# Design review: a minibinder against peptidase inhibitor family I36

The target was a peptidase inhibitor family I36 protein from Actinomycetes, possibly a single domain of it.

Target sequence: MRSRTLSVAFGTAIMMGGAIFGAAPAQAAGCPADSLCLYNDTDYEGIEYDFRSRLGCITLNAVLNGQANDRASSLYNNTGLVQRLYQDYEEGGKYIKISPGQAYADLRSIGIWNADHSYAGVNTFNDRISSFCGSNS

Starting binder: RSLFERLRRFAENATPEEWAEQEAERREQEAEAARKADDPNTLVVRIRFKSADPDAPDAVGYYLVP

Modelled complex:
Amino acid sequence: MRSRTLSVAFGTAIMMGGAIFGAAPAQAAGCPADSLCLYNDTDYEGIEYDFRSRLGCITLNAVLNGQANDRASSLYNNTGLVQRLYQDYEEGGKYIKISPGQAYADLRSIGIWNADHSYAGVNTFNDRISSFCGSNS
Amino acid sequence: RSLFERLRRFAENATPEEWAEQEAERREQEAEAARKADDPNTLVVRIRFKSADPDAPDAVGYYLVP
Repeated sequence: MRSRTLSVAFGTAIMMGGAIFGAAPAQAAGCPADSLCLYNDTDYEGIEYDFRSRLGCITLNAVLNGQANDRASSLYNNTGLVQRLYQDYEEGGKYIKISPGQAYADLRSIGIWNADHSYAGVNTFNDRISSFCGSNS
Repeated sequence: RSLFERLRRFAENATPEEWAEQEAERREQEAEAARKADDPNTLVVRIRFKSADPDAPDAVGYYLVP
């Protein structure tokens, strides 16, 4: 990666992790501070929907005439809140949990939580996000 | 016609002159969104058609949901 070659040591293992910590990913640098940014393609590409940070919950079908519903393939949580993103409306179903500052380039492989908060393992959440909630924890 | 559809068509078809005019509108929308950032009754959403070409402009719009 041309713009992210800052490694002290060279090689895939040196620069690598699924999640990016400390600095925003280069492709997600346009995500505003205090926004949860959802992207309709992987690698922070495609249409970007930047939701200003707030406590509480949003059902995507109720905003933007549903245009953001079930469209996210990558995301960046540039808020100070934990974001739980759910597969069903009104915080229903399985969800992914994204800590402040976390970004995921590909929602096709991400850790998923069951509605009872037990861990469901790694699977796809691509094009599944229908609601989300911001909270301090 | 939704904000999403207007932005999509703009990004696909706009001339350089239209891009210059859009910049003024974008700044005004951005200022309004900033004024509403702390309003608990207003959800602020920014929509961006991100260009794959770093030298090309992005189309940006704001949606304020009461």

All structures and effects described here came from computational predictions of the binding interface, and none was measured.

## Variant 1

Compared with the starting binder, p.Ala37Leu + p.Val44Leu + p.Arg46Ala produced far looser predicted binding. No reliable complex emerged. In the binder's first strand, Val44 had paired backbones with target Arg52, while Arg46 had formed salt bridges with target Glu48 and Asp50. Losing that charge was a plausible cause, though helical Ala37, which grazed target Arg52, changed too.

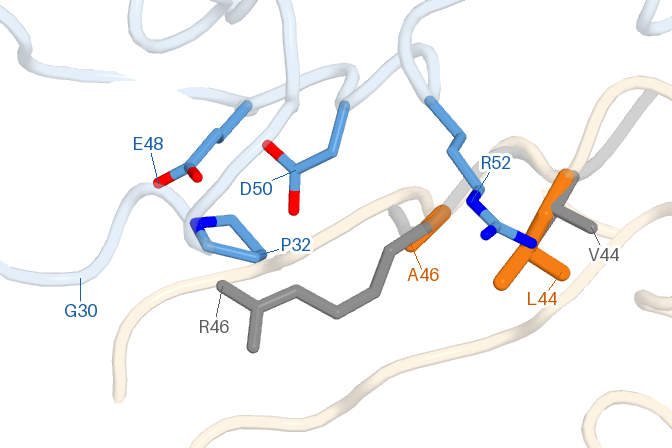
Binder p.Arg46Ala and p.Val44Leu by target Glu48, Asp50 and Arg52, with old side chains gray, new ones orange and target residues blue. In every panel, a dashed line is a polar contact in that particular model; the description keeps to bonds found in a majority of the models.

## Variant 2

With p.Val45Ala + p.Ile47Val + p.Arg48Tyr, predicted target binding was greatly diminished. The binder had no dependable placement. Its Val45 had rested on target Phe51 and its Ile47 on target Tyr49 and Leu64, while its Arg48 had bridged to target Glu48. The strand thus lost both hydrophobic bulk and a charge.

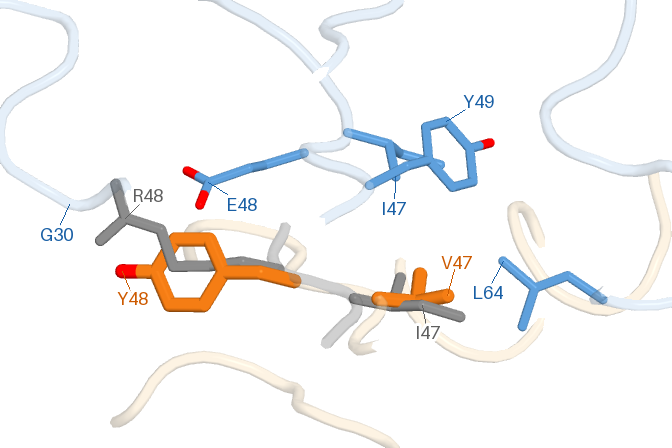
Binder p.Arg48Tyr and p.Ile47Val by target Glu48, Tyr49 and Leu64.

## Variant 3

For the modelled complex, p.Pro40Leu + p.Leu43Gln was a strongly affinity-reducing change. Docking became uncertain. Binder Leu43, early in the first strand, had covered target Ile58, a surface that polar glutamine probably suited poorly. Replacing Pro40, which brushed target Arg54, may also have loosened the preceding binder loop.

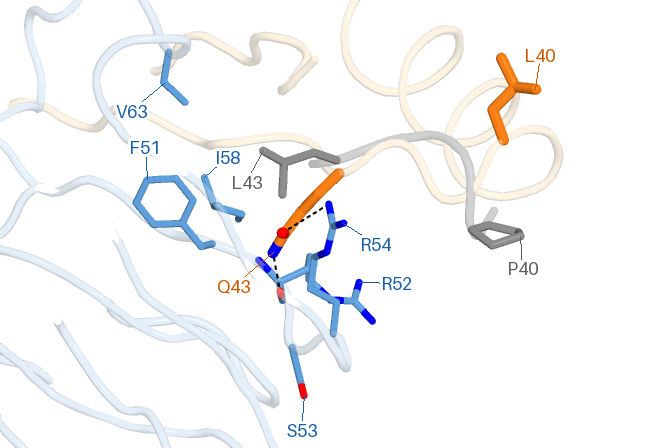
Binder p.Leu43Gln and p.Pro40Leu by target Arg54 and Ile58.

## Variant 4

In the p.Ser2Asn + p.Phe4Leu + p.Arg46Gly variant, predicted recognition was far poorer than in the running best. No convincing pose formed. Binder Ser2 had only skimmed target Asn65, but Phe4, in the first helix, had packed against target Ile47 and Gln67. Glycine removed binder Arg46's salt bridges and may have destabilized the strand.

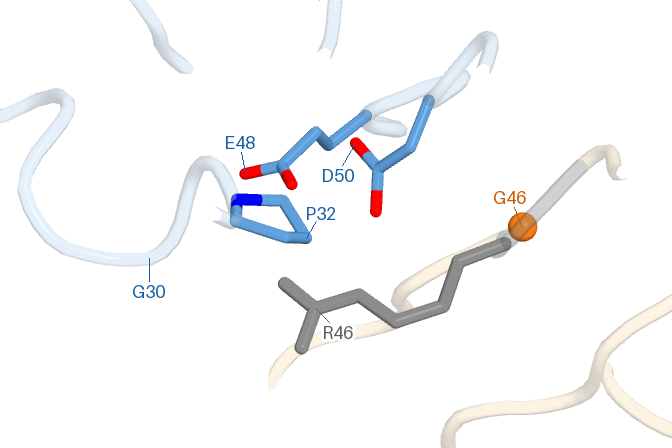
Binder p.Arg46Gly by target Pro32, Glu48 and Asp50.

## Variant 5

Compared with the running best, p.Lys50Pro produced tighter predicted binding and was carried forward. Just beyond the first strand, binder Lys50 had hydrogen-bonded to the backbone of target Gln27 and Tyr44. Proline instead lay against target Gly46, and binder Arg46 lost its hydrogen bond to target Gly30. A compact ring that stiffened the loop apparently outweighed those polar contacts.

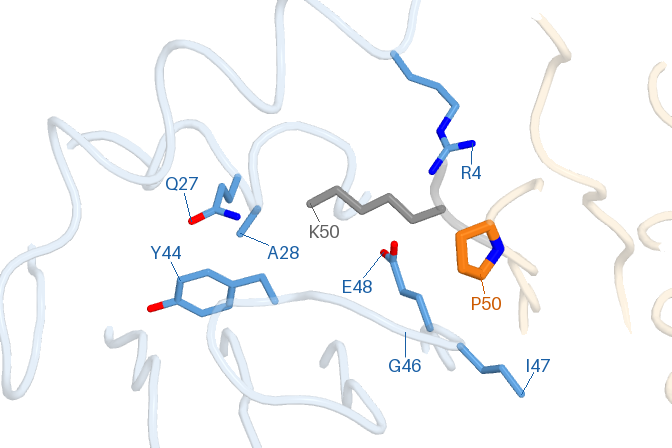
Binder p.Lys50Pro by target Gln27, Tyr44 and Gly46.

## Variant 6

With p.Leu43Phe + p.Ala56Leu + p.Asp58Leu, predicted binding fell sharply. The complex could not be modelled reliably. Binder Leu43 had fitted against target Ile58 and Val63, where an aromatic ring may have been too bulky. The two binder loop positions had no stable target contacts, although an effect on folding remained possible.

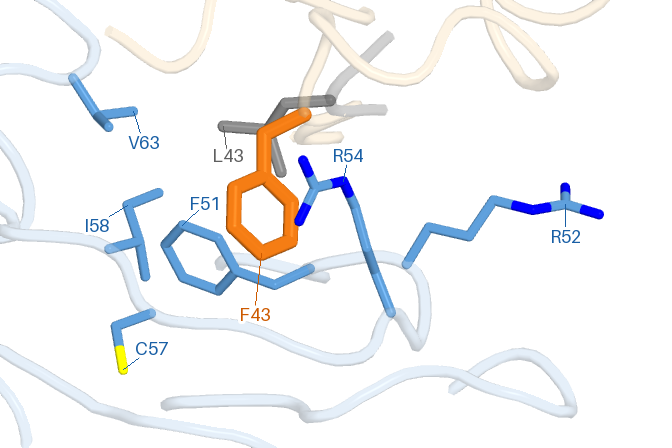
Binder p.Leu43Phe by target Ile58 and Val63.

## Variant 7

The p.Arg46Leu + p.Phe49Trp + p.Ala56Met variant was predicted to reduce affinity severely. Its placement was unresolved. Leucine could not reproduce binder Arg46's pairing with target Glu48 and Asp50, and tryptophan enlarged the strand residue lying on target Ile47. Binder Ala56 had made no lasting contact.

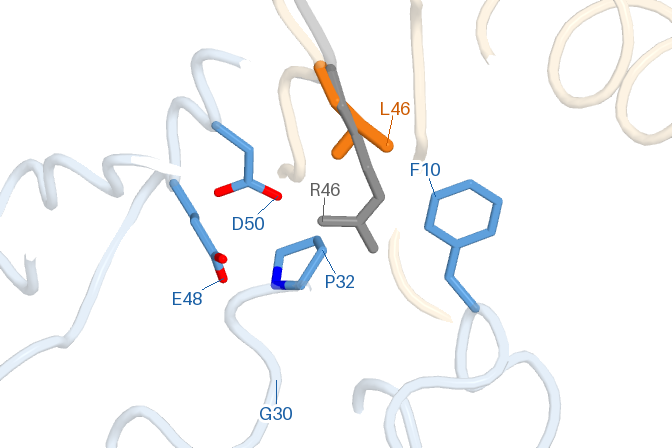
Binder p.Arg46Leu by target Pro32, Glu48 and Asp50.

## Variant 8

In the p.Val45Tyr variant, modelled recognition was much poorer than in the running best. This substitution alone left no credible pose. Binder Val45 had packed on target Phe51 from the middle of the paired strand, suggesting a snug site with room for valine but not a phenol ring.

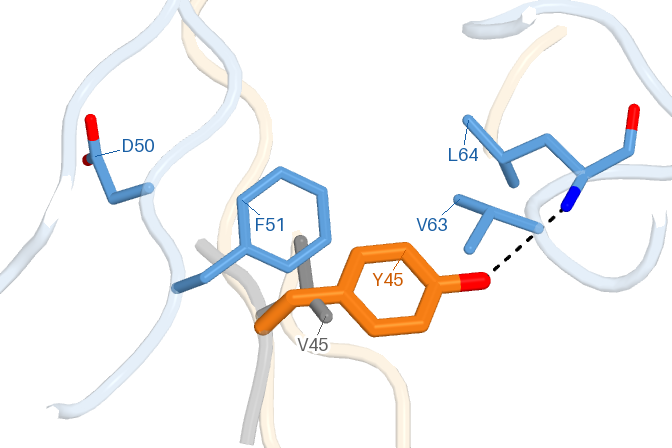
Binder p.Val45Tyr by target Phe51, Val63 and Leu64.

## Variant 9

Against the running best, p.Phe4His + p.Val45Asn + p.Arg46Leu produced far looser predicted binding. No trustworthy complex resulted. More polar side chains replaced binder Phe4, on target Ile47, Tyr49 and Gln67, and binder Val45, on target Phe51. Meanwhile, the position facing two target carboxylates became hydrophobic. Any of these mismatches could have contributed.

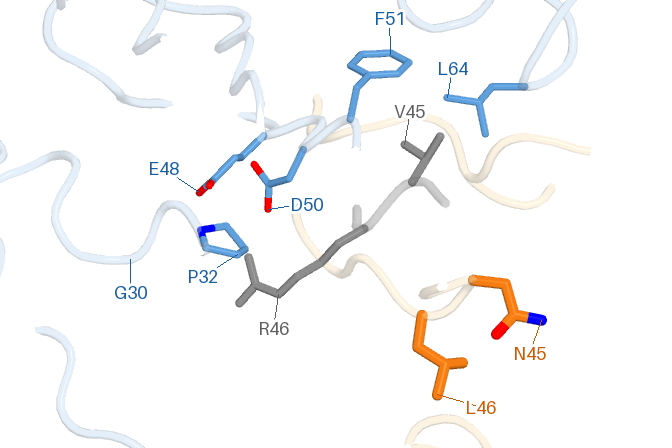
Binder p.Arg46Leu and p.Val45Asn, overlaid on the earlier pose, by target Glu48, Asp50 and Phe51.

## Variant 10

With p.Gln29Ala + p.Tyr63Gln, predicted binding was enhanced, and both substitutions were kept. In the binder's second strand, Tyr63 had simply leaned on target Leu64. Glutamine packed on target Val63 and Leu64 and hydrogen-bonded to the backbone of target Ala62 and Leu64. An amide suited to that exposed loop backbone was the likelier explanation, since helical binder position 29 held no steady contact before or after.

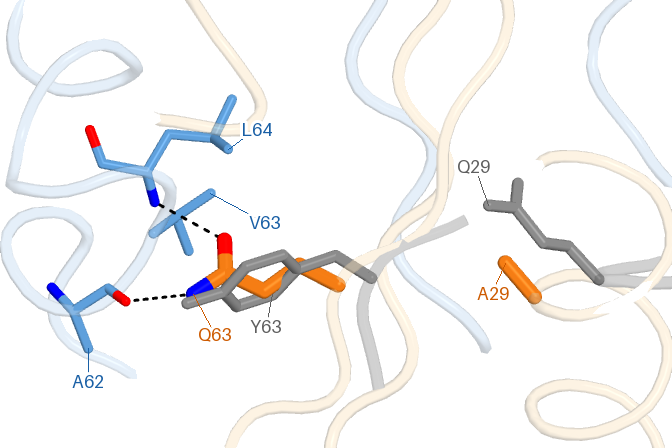
Binder p.Tyr63Gln and p.Gln29Ala, with target Ala62, Val63 and Leu64.

## Variant 11

In the modelled complex, p.Ala37Leu + p.Arg48Asn + p.Phe49Leu was an affinity-reducing change. Binder Asn48 kept the backbone pairing with target Glu48 but lost arginine's packing and salt bridge. The bridge from binder Asp38 to target Arg52 also disappeared. Binder Leu37 now packed on that arginine and Leu49 still met target Ile47, so the lost charge pairs seemed the more probable cause.

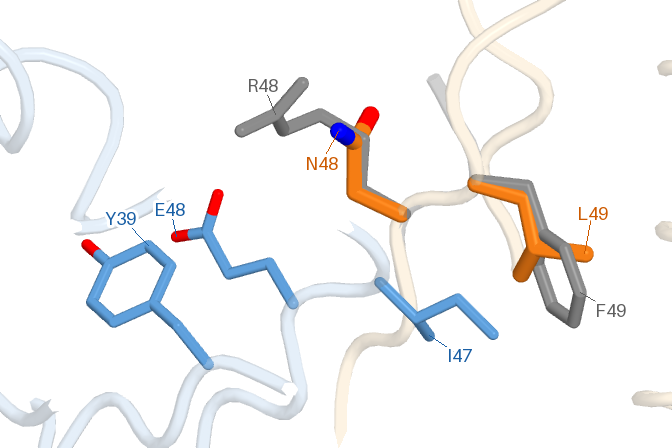
Binder p.Arg48Asn and p.Phe49Leu by target Ile47 and Glu48.

## Variant 12

In the p.Phe4Gln variant, predicted recognition was poorer than in the running best. Binder Phe4 had covered target Ile47, Leu64 and Gln67. Glutamine still touched target Gln67 and hydrogen-bonded to target Tyr49, but left both aliphatic residues. One polar bond apparently could not replace the ring's hydrophobic coverage.

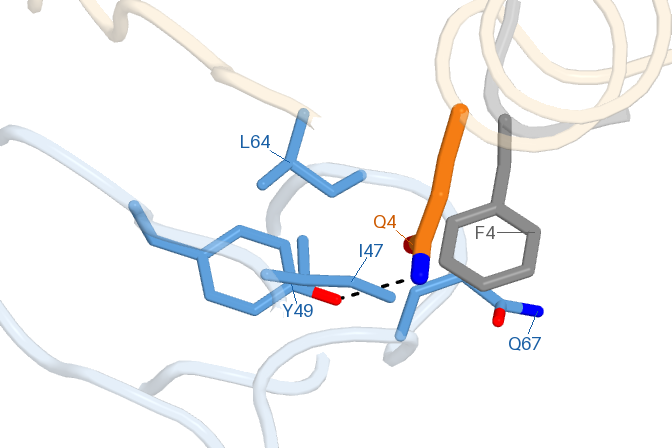
Binder p.Phe4Gln by target Ile47, Tyr49, Leu64 and Gln67.

## Variant 13

Relative to the running best, p.Arg48Glu + p.Val65Thr produced much looser predicted binding. The binder found no settled position. Reversing its Arg48 charge would have put an acid beside target Glu48, probably turning attraction into repulsion. Binder Val65, in the second strand, had only grazed target Ile58 and Ala62.

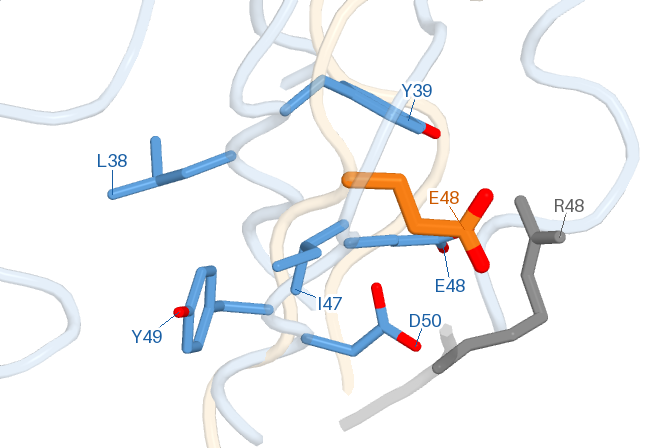
Binder p.Arg48Glu, overlaid on the earlier pose, by target Glu48 and Asp50.

## Variant 14

With p.Ala34Glu + p.Phe49Met + p.Ala56Leu, predicted binding improved, giving a new running best. Binder Glu34 reached from the second helix to form a salt bridge with target Arg52, where alanine had made no stable contact. Binder Met49 preserved the packing on target Ile47, and Leu56 stayed off the interface. Binder Val45 also reached target Leu64, while Gln63 lost its bond to target Ala62. The new charge pair was a plausible contributor but was not tested alone.

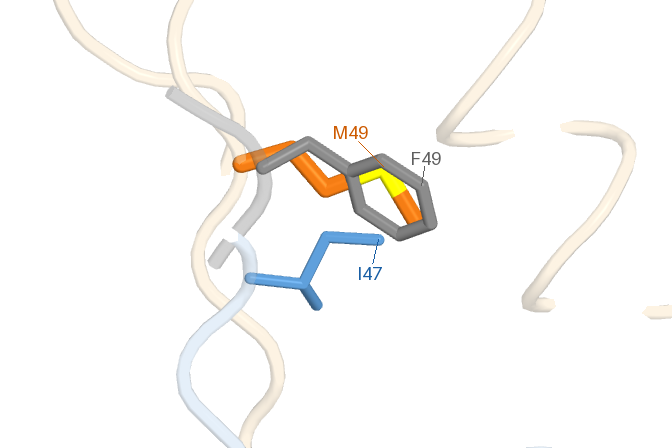
Binder p.Phe49Met by target Ile47.

## Variant 15

For the modelled complex, p.Thr42Val was roughly affinity-neutral and was not retained. Both side chains only brushed target Arg54 from the binder loop, and small packing gains and losses appeared elsewhere. The threonine hydroxyl seemed to contribute little.

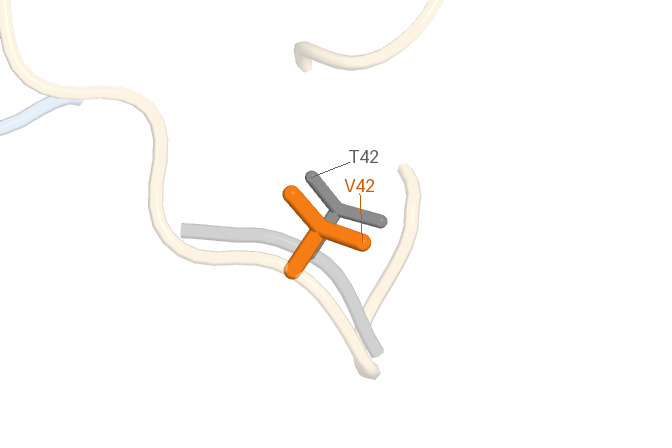
Binder p.Thr42Val, with no target residue near enough to draw.

## Variant 16

In the p.Glu34Tyr + p.Val45Arg + p.Gln63Met variant, predicted recognition was far poorer than in the running best. No reliable pose remained. Tyrosine could not keep the salt bridge to target Arg52, nor methionine the amide's bond to target Leu64. Arginine at binder position 45 would also have pushed a long, charged chain against hydrophobic target Phe51, Val63 and Leu64.

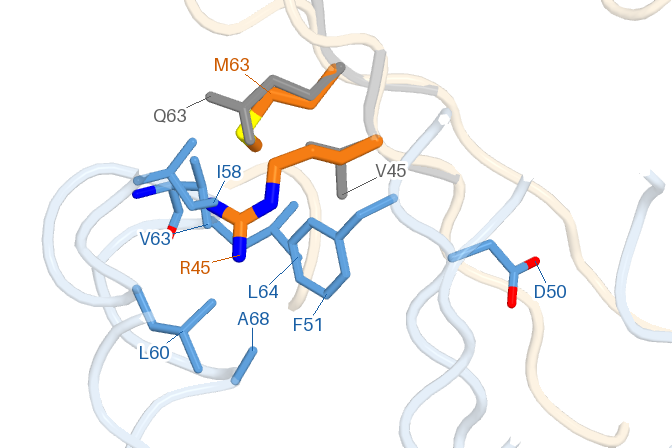
Binder p.Val45Arg and p.Gln63Met, overlaid on the earlier pose, by target Phe51, Val63 and Leu64.

## Variant 17

Compared with the running best, p.Ala37Asp + p.Leu43Glu + p.Val45Leu produced far looser predicted binding. The pose shifted. Binder Glu43 gained a salt bridge to target Arg54 but gave up leucine's packing on target Phe51 and Ile58. Binder Leu45 traded target Val63 for Tyr49, and Asp37 still only grazed target Arg52. Hydrogen bonds from binder Val44 to target Arg52 and binder Gln63 to target Leu64 vanished, suggesting that the altered packing pried the strands out of place.

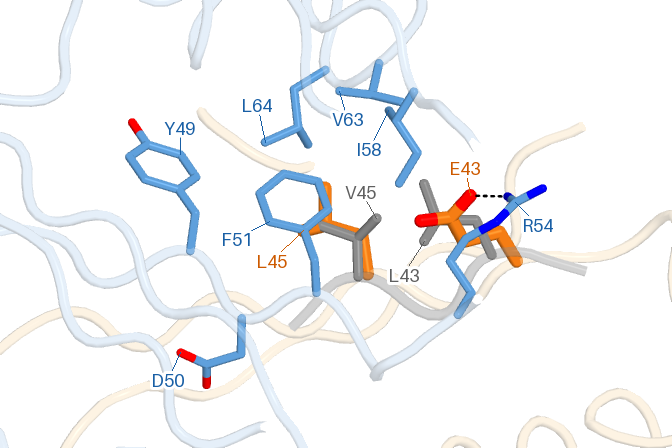
Binder p.Val45Leu and p.Leu43Glu by target Phe51, Arg54 and Ile58.

## Variant 18

With p.Arg46Leu + p.Met49Asn, predicted binding was greatly diminished. The complex was again ill-defined. Binder Arg46 had packed on target Pro32 and bridged to target Asp50, while binder Met49 had covered target Ile47. Each replacement seemed to offer the opposite polarity to what its site favored.

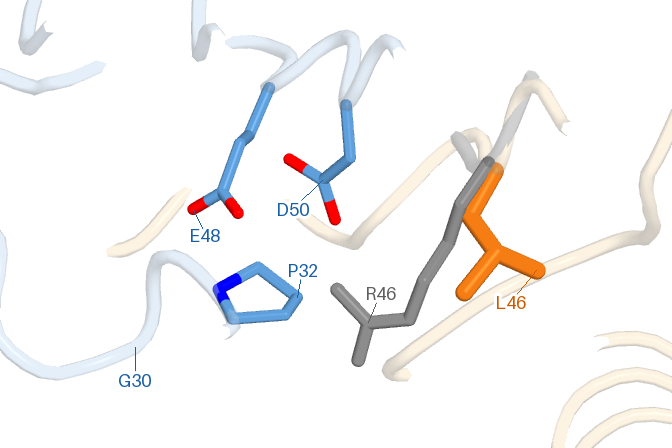
Binder p.Arg46Leu by target Pro32, Glu48 and Asp50.

## Variant 19

In the modelled complex, p.Glu17Ala + p.Trp19Tyr + p.Pro66Gln was an affinity-enhancing change and was kept. Binder positions 17 and 19 lay in the second helix and 66 at the C-terminus. None touched the target consistently before or after, so the contacts did not explain the gain.

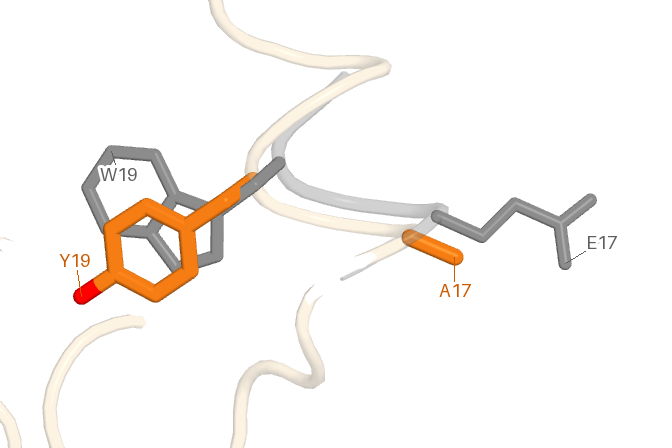
Binder p.Glu17Ala and p.Trp19Tyr, with no target residue near enough to draw.

## Final design and what the target favors

The best design was variant 19, which also carried the substitutions of variants 5, 10 and 14. Its interface was confidently modelled, and its predicted binding was far better than the starting binder's.

Final binder: RSLFERLRRFAENATPAEYAEQEAERREAEAEAERKADDPNTLVVRIRMPSADPDLPDAVGYQLVQ

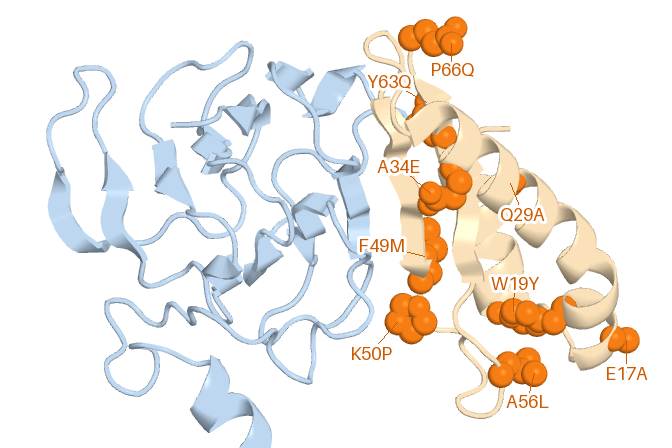
The final complex, with the target pale blue, the binder pale orange and side chains differing from the start as orange spheres.

The predictions favored a binder strand paired along the target's own, with binder Val44, Arg46 and Arg48 bonding to the backbone of target Arg52, Asp50 and Glu48. The two binder arginines also matched the target's acids. Every variant replacing either fared worse, though always alongside other substitutions.

Between them, the models favored closely fitted aliphatic residues: binder Val45 on target Phe51, Val63 and Leu64, binder Leu43 on target Ile58, and binder Ile47 on target Ile47. That target isoleucine also drew hydrophobic cover from binder Phe4 and Met49. At the margins, the preferred designs had binder Pro50 against target Gly46, binder Gln63 bonding to the backbone of target Leu64, and binder Glu34 opposite target Arg52.

The predictions argued against removing or reversing the binder strand's positive charges, resizing its Val45 or Leu43, and placing polar groups at binder positions 4, 43, 45 or 49. A new hydrogen bond or salt bridge did not compensate where hydrophobic packing was given up.